# Design review of a minibinder against a Eubacterium XRE family regulator

The target was an XRE family transcriptional regulator from Eubacterium. Its site was a largely helical surface, with hydrophobic side chains bordered by charged ones.

Target sequence: MQELDHKAIGLRIRRQRTFLNMSRDQLARKIGITPTFLADIELGTKGFSLKSLNYFCNALKMSSDAILYGPREYMGTKYSAILELLERCPKDKGKYAEEILTLFLLSHDPVEEIPEA

Starting binder, 92 residues: NEDEDEDEEEEGVERVPITRDDLLDILIIIANLLIDVFDVIDHPGENAEIIKEDLKQTIRNLIRSIRRKYDTESEVVRRSLRLLRKLKRELN

Backbone model:
């Protein structure tokens, strides 16, 4: 049985929120909680409900697995997430789905190419 | 008197190359945005304009974060940014 690591969960929420350039106040408003409670969640000192988990997924554009358990070494989980999302794409918007898939395939090619100096 | 003294920067910025894991995380965000964008366009509810503005802001923030963090000479970064801009235009 895998136990939840509240500190790691909070850190992943904070990192994604910051990557999306959202303040704690902005995210707290989307979740329907106070910024103080969100700060406690991000520190791992408080948990949150399944309802809040659903709102976190929508606001942060993350799966519940990514929030609760983090990236797994196994890439199939991210692939499965992308594929499931692409199946929900409207059928007349397939050009967007094609581009996402193309970018996914390109991510496997440039593994040894690091252009930064 | 406007003040843009915000020092930008801070820390160490890094012109880091995008890793495969980072790109996959970005693609998951883009796929979720795609679904949400076309849901609000195809099935607008009472709050459609509020939802559209929120999605535009999310897309703007994501574009800004990608440009700050990753080397934009990379083809996958450039194409990801282009895709986000096209998606944002759908919310016109």
């Amino acid at each position: 049985m895998q136990e939840l690591d509240h500190k790691a969960i909070g850190l992943r929420i904070r990192r994604q929120r910051t990557f999306l350039n959202m303040s704690r106040d902005q995210l707290a408003r989307k979740i329907g909680i106070t910024p103080t409670f969100l700060a406690d969640i991000e520190l791992g000192t408080k948990g949150f409900s399944l309802k809040s988990l659903n709102y976190f997924c929508n606001a942060l554009k993350m799966s519940s697995d990514a929030i609760l358990y983090g990236p797994r070494e196994y890439m199939g989980t991210k692939y499965s997430a992308i594929l499931e999302l692409l199946e929900r794409c409207p059928k007349d918007k397939g050009k967007y789905a094609e581009e996402i898939l193309t970018l996914f395939l390109l991510s496997h090619d440039p593994v040894e190419e690091i252009p930064e100096a | 008197n406007e003040d843009e003294d915000e020092d930008e920067e801070e820390e160490g910025v890094e012109r880091v190359p995008i890793t495969r894991d980072d790109l996959l995380d970005i693609l998951i965000i883009i796929a979720n945005l795609l679904i949400d964008v076309f849901d609000v366009i195809d099935h607008p509810g009472e709050n459609a304009e509020i939802i559209k503005e929120d999605l535009k802001q999310t897309i703007r923030n994501l574009i800004r974060s990608i440009r700050r963090k990753y080397d934009t000479e990379s083809e996958v970064v450039r194409r990801s940014l282009r895709l986000l801009r096209k998606l944002k235009r759908e919310l016109n």

In the starting design, binder helix 1 lay along target I82, L85, I100 and F104 and formed salt bridges with target K61 and K78. Helix 2 met target F19 and L20, while helix 3 covered target Y96 and L103. All structures and binding effects described here were inferred by computation, and none was observed experimentally. Each trial made an edit to the baseline, meaning the best design up to that point.

Trial 1. L33Q put a polar amide in place of a helix 1 leucine that rested against target K61. Predicted affinity following the edit turned out lower, and the baseline stood. The glutamine only grazed K61, and binder R20 and L24 lost contact with target M75. Leucine probably made a better partner for the hydrocarbon stem of the lysine.

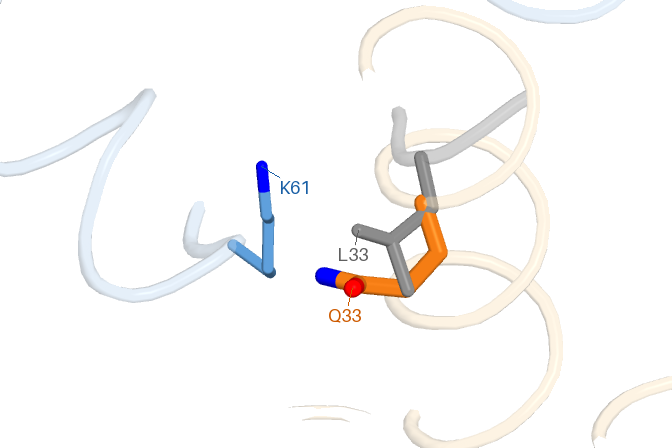
L33Q beside target K61, with the old side chain in gray, the new one in orange and the target residue in blue. Dashes in these pictures mark polar contacts in a single prediction; only those that persist from model to model count as bonds in the text.

Trial 2. L87R introduced a charge in helix 3, where leucine lay against target Y96. The binding outlook was likely strongly negative, and the edit was dropped. The complex could not be modelled with confidence, so no new contacts could be described. A long, charged side chain may have been hard to accommodate in the nonpolar packing beside that ring.

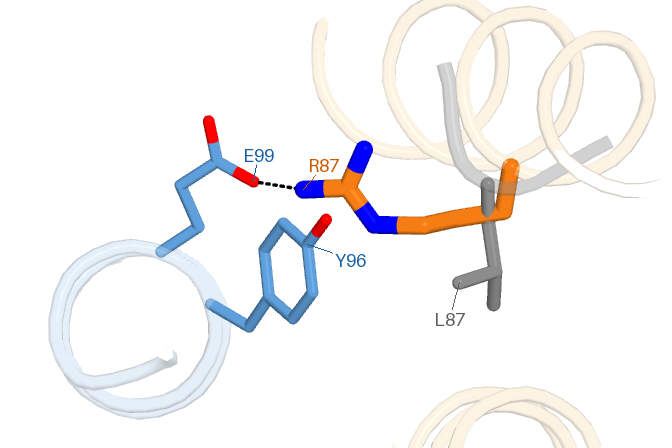
L87R with target Y96 and E99.

Trial 3. E75R reversed the charge of a helix 3 residue that had no consistent contact with the target. The computed binding verdict was favorable, and E75R entered the baseline. The arginine formed a salt bridge with target E112. Elsewhere, binder T19 gained contacts with P115 and A117 in the target's C-terminal tail, and binder R20 reached target H108. A positive charge plausibly suited this acidic end of the target and helped settle the tail against the binder.

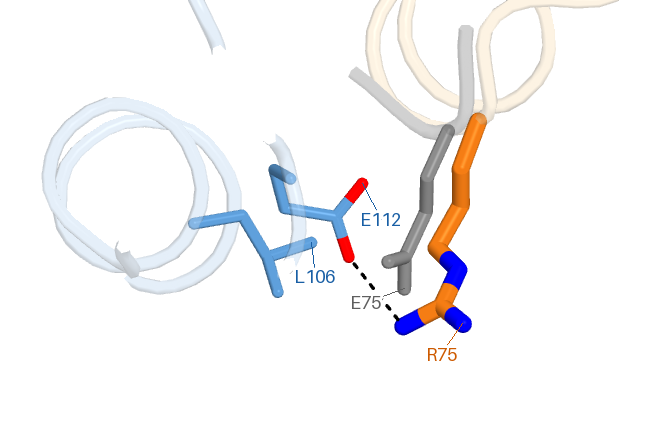
E75R with target L106 and E112.

Trial 4. I30M replaced a helix 1 isoleucine that touched target I100. Introduced into this binder, it was predicted to be a neutral change for binding, and it was not kept. Methionine made only glancing contact with target I100 and L103, suggesting that looser hydrophobic packing was tolerable here.

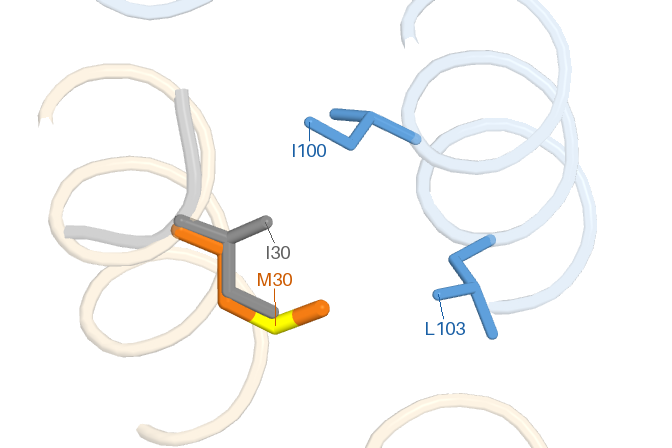
I30M with target I100 and L103.

Trial 5. N32F placed an aromatic ring in helix 1, where asparagine had touched target K61 and L85 and hydrogen-bonded to the K61 backbone. With this edit made, binding was expected to be much better, and N32F joined E75R in the baseline. Phenylalanine gave up the hydrogen bond but kept both neighbors and added target M62, while binder R75 gained contact with target L106. Burying a large nonpolar ring among these residues probably outweighed the lost polar bond.

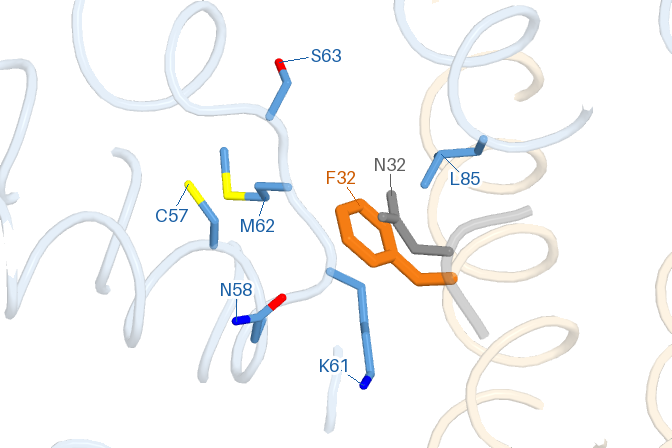
N32F with target C57, N58, K61, M62 and L85.

Trial 6. R20E reversed a charge at the start of helix 1. The arginine had touched target S107, H108 and E116, hydrogen-bonded to the S107 backbone, and shared a main-chain hydrogen bond with target P115. Under R20E, modelled binding was worse, so arginine stayed. Glutamate touched target M75, S107 and H108 and hydrogen-bonded to target Y79 and H108, but binder residues 19 to 21 lost their hold on the tail. Repulsion from target E116 may have contributed, and the new bonds apparently did not compensate.

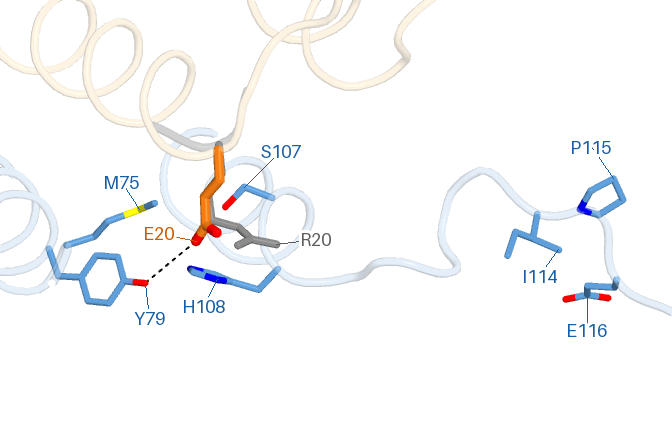
R20E with target M75, Y79, S107, H108, P115 and E116.

Trial 7. D21S removed a helix 1 carboxylate that formed a salt bridge with target K78, at a residue whose backbone hydrogen-bonded to target K78 and E116. Predicted affinity following the edit turned out higher, and D21S was carried forward with E75R+N32F. Serine kept the backbone bonds and replaced the salt bridge with a hydrogen bond. Binder R20 and L24 gained contact with target M75, though R20 stopped packing against target S107. A small neutral residue may have satisfied K78 without putting negative charge beside the acidic tail.

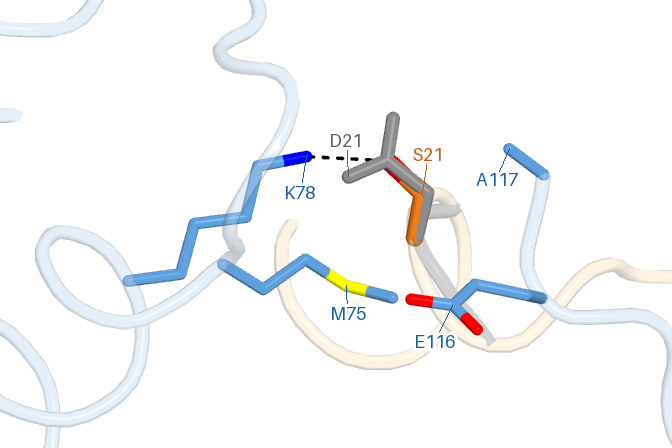
D21S with target M75, K78, E116 and A117.

Trial 8. I30M was tried on the updated baseline, where the helix 1 isoleucine still lay against target I100. The binding outlook was likely neutral, and isoleucine was retained. Methionine again merely brushed target I100 and L103. Binder L27 gained contact with target I82 and binder R79 lost contact with target L103, shifts with no evident net effect.

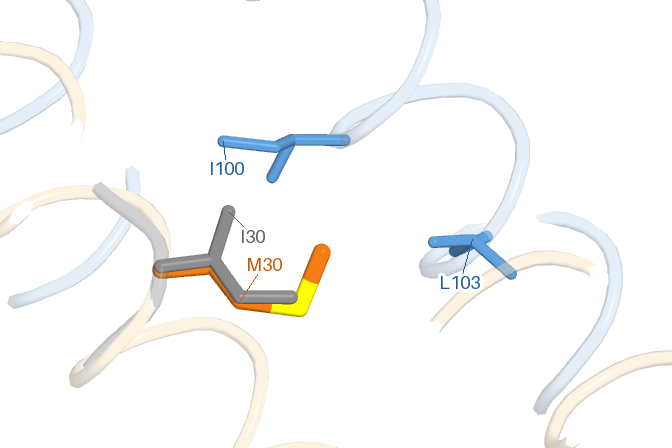
I30M alongside target I100 and L103.

Trial 9. F32D exchanged the helix 1 ring nestled against target K61, M62 and L85 for a short acid. The computed binding verdict was strongly unfavorable, and the baseline kept phenylalanine. Aspartate still touched K61 and L85, but it lost M62 and formed no salt bridge with the lysine. The likely costs were lost nonpolar surface and a partly buried charge.

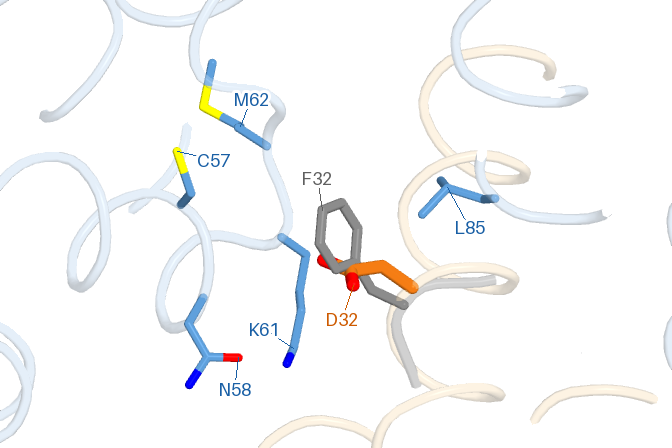
F32D with target C57, N58, K61, M62 and L85.

Trial 10. R79K altered a helix 3 arginine that formed a salt bridge with target E99 and lay across target L103 and L106. In this binder, the edit was predicted to be neutral for binding, leaving the baseline unchanged. Lysine kept the leucine contacts but lost the salt bridge. Binder K86 paired with E99 instead, which may have offset the loss.

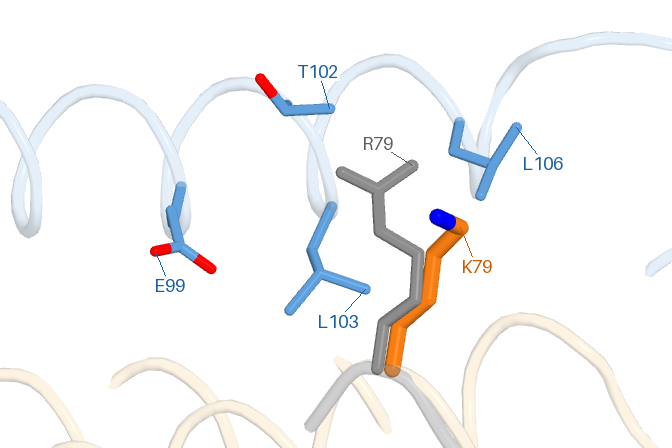
R79K with target E99, T102, L103 and L106.

Trial 11. F32K put a long, basic side chain where the helix 1 phenylalanine met target K61, M62 and L85. With this edit made, binding was expected to be much poorer, and it was discarded. Lysine reached the same residues, so the identity of the contacts did not explain the drop. A flexible chain probably filled the space less well than a ring, while bringing a like charge toward target K61.

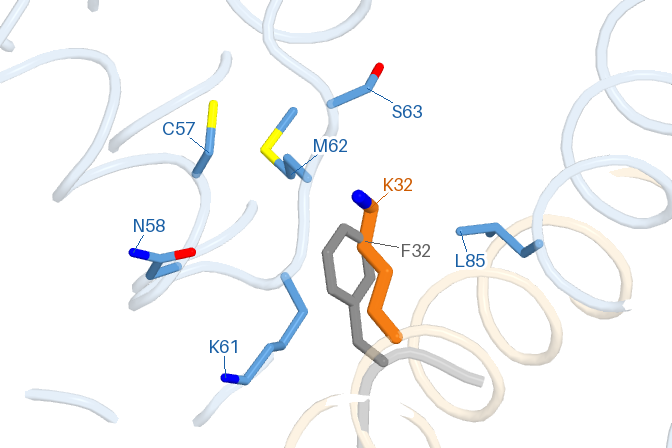
F32K with target C57, N58, K61, M62 and L85.

Trial 12. I29L moved the branch point of a helix 1 side chain that touched target F19, L20 and K61. Under I29L, modelled binding was far worse, and isoleucine stayed. Leucine retained only K61, although binder N61 gained packing and a hydrogen bond with target L20, and binder R20 regained packing with target S107. Since the isomers are similarly hydrophobic, shape was the likely cause, with isoleucine better able to span this part of the site.

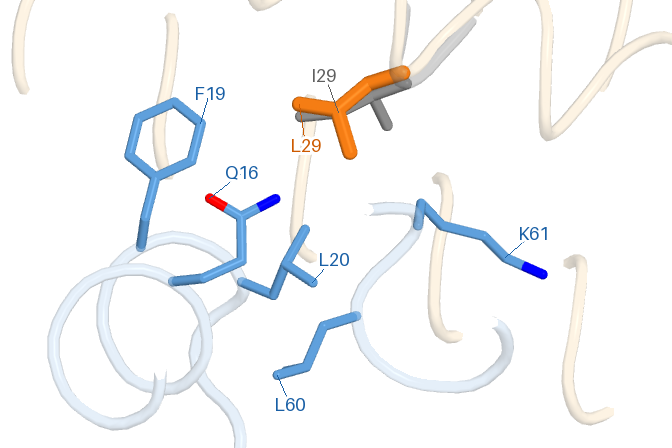
I29L with target Q16, F19, L20, L60 and K61.

Trial 13. R68K swapped basic residues at a helix 2 position with no persistent target contact. Predicted affinity following the edit turned out essentially unchanged, and the baseline stood. Lysine found no lasting partner either, as would suit a position outside the working interface.

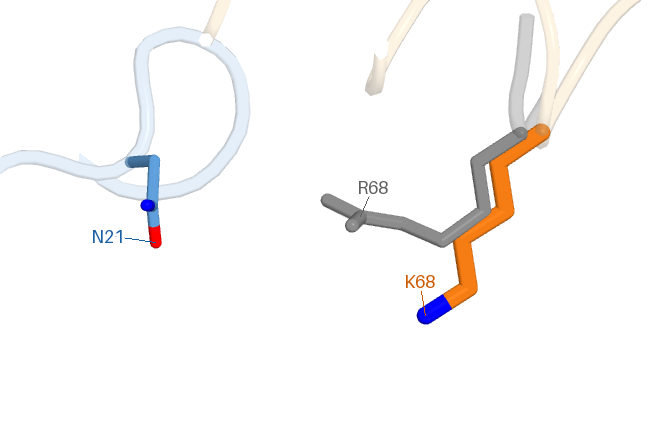
R68K with target N21.

Trial 14. S65A removed the hydroxyl from a helix 2 serine that touched target F19 and hydrogen-bonded to its backbone and to target N21. The binding outlook was likely neutral, and the edit was not adopted. Alanine kept the F19 packing without the hydrogen bonds. Binder N61 gained a bond to the backbone of target L20, perhaps in compensation. Binder I29 also lost contact with F19, suggesting that this loss alone did not account for the I29L result.

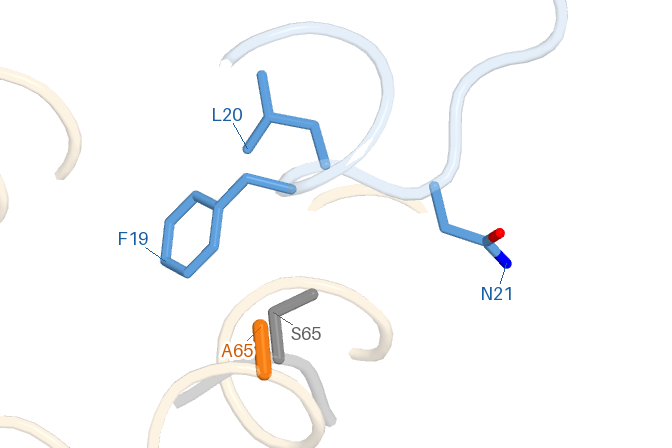
S65A with target F19, L20 and N21.

Trial 15. I35L changed a helix 1 isoleucine that sat against target L85 and R88. Introduced here, it was a neutral change for predicted binding, and the baseline was retained. Leucine touched the same residues, so this position seemed less sensitive to branching than binder position 29.

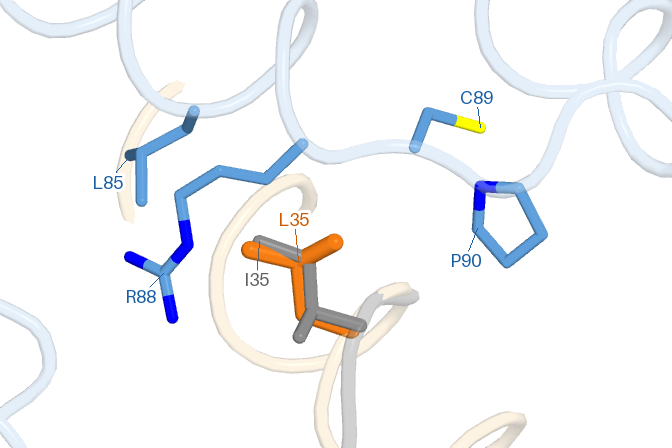
I35L with target L85, R88, C89 and P90.

Trial 16. I18E placed an acid in the loop before helix 1, where isoleucine lightly brushed target I114 and P115. With this edit made, binding was expected to be much poorer, and it was set aside. Glutamate had no stable target contact. Binder T19 lost target P115 and A117, and binder R20 lost its main-chain bond to P115. Despite its faint contacts, isoleucine may have helped position the loop against the acidic tail, which glutamate could also have repelled.

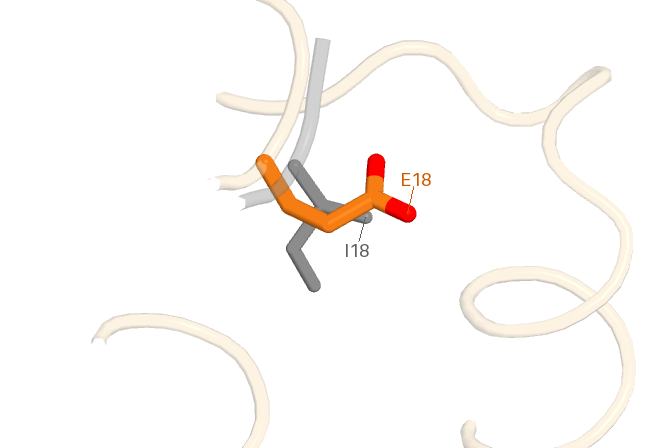
I18E, with no target residue near enough to be drawn.

Trial 17. R20H shortened the arginine at the start of helix 1. In this baseline it touched target M75 and H108, formed a salt bridge with target E116, and hydrogen-bonded to the backbones of target S107 and P115. Under R20H, computed binding was worse, and arginine remained. Histidine hydrogen-bonded to target Y79 and S107 and still touched H108, but it lost P115 and E116, and binder S21 lost its backbone bond to E116. As with R20E, new local bonds seemed a poor trade for contact with the tail.

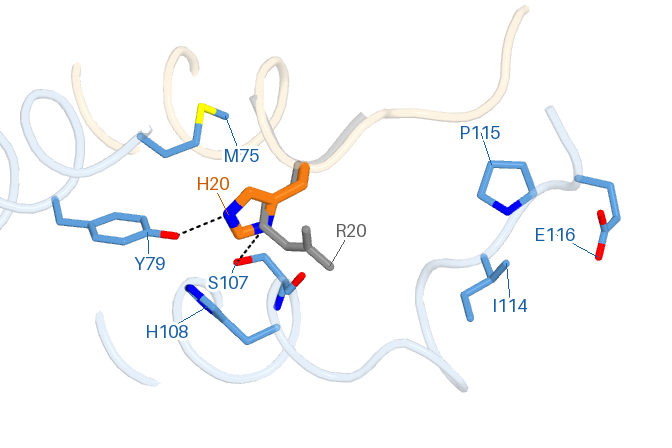
R20H with target M75, Y79, S107, H108, P115 and E116.

Trial 18. D42P put proline late in helix 1, where aspartate sat near the like charge of target D92. The computed binding verdict was neutral, and the edit was not kept. Proline made no sustained target contact. Either the repulsion mattered little, or its relief was offset by proline's poor fit in a helix.

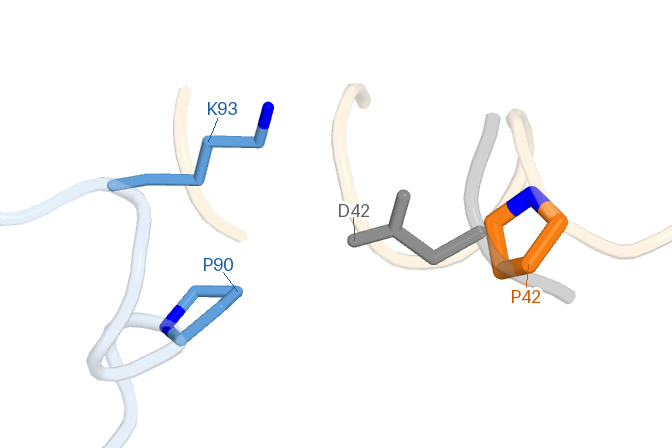
D42P with target P90 and K93.

The best design overall was D21S+N32F+E75R. It was predicted to bind far better than the starting design, and its interface was modelled with confidence.

Final sequence: NEDEDEDEEEEGVERVPITRSDLLDILIIIAFLLIDVFDVIDHPGENAEIIKEDLKQTIRNLIRSIRRKYDTESRVVRRSLRLLRKLKRELN

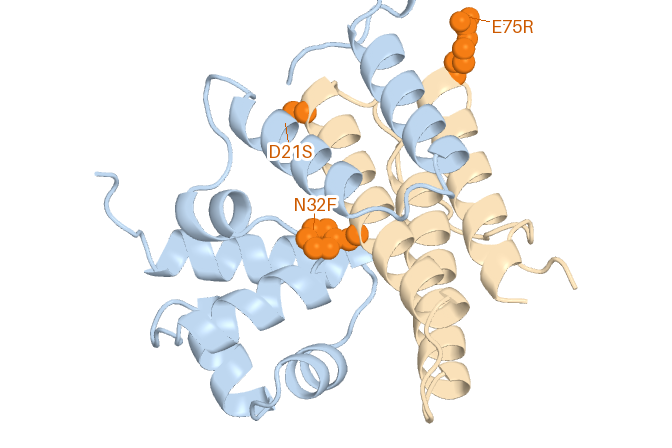
The whole final complex, with the target in pale blue, the binder in pale orange and the D21S+N32F+E75R side chains as orange spheres.

The predictions favored a hydrophobic face on binder helix 1, with phenylalanine at position 32 against target K61, M62 and L85, and isoleucine at 29 against target F19, L20 and K61. Leucine was preferred over the polar or charged alternative tried at binder 33, beside target K61, and at binder 87, beside target Y96. Binder L24, L27, I28, L34 and F38 also lined the modelled interface but were never varied.

Near the target's acidic C-terminal end, the predictions favored arginine at binder positions 20 and 75, a small neutral serine at 21 and a nonpolar isoleucine at 18. They were indifferent to the edits tried at binder 30, 35, 42, 65, 68 and 79. They weighed most heavily against either charge at binder 32, leucine at 29, arginine at 87 and glutamate at 18, and also disfavored giving up the tail contacts at position 20 for local hydrogen bonds.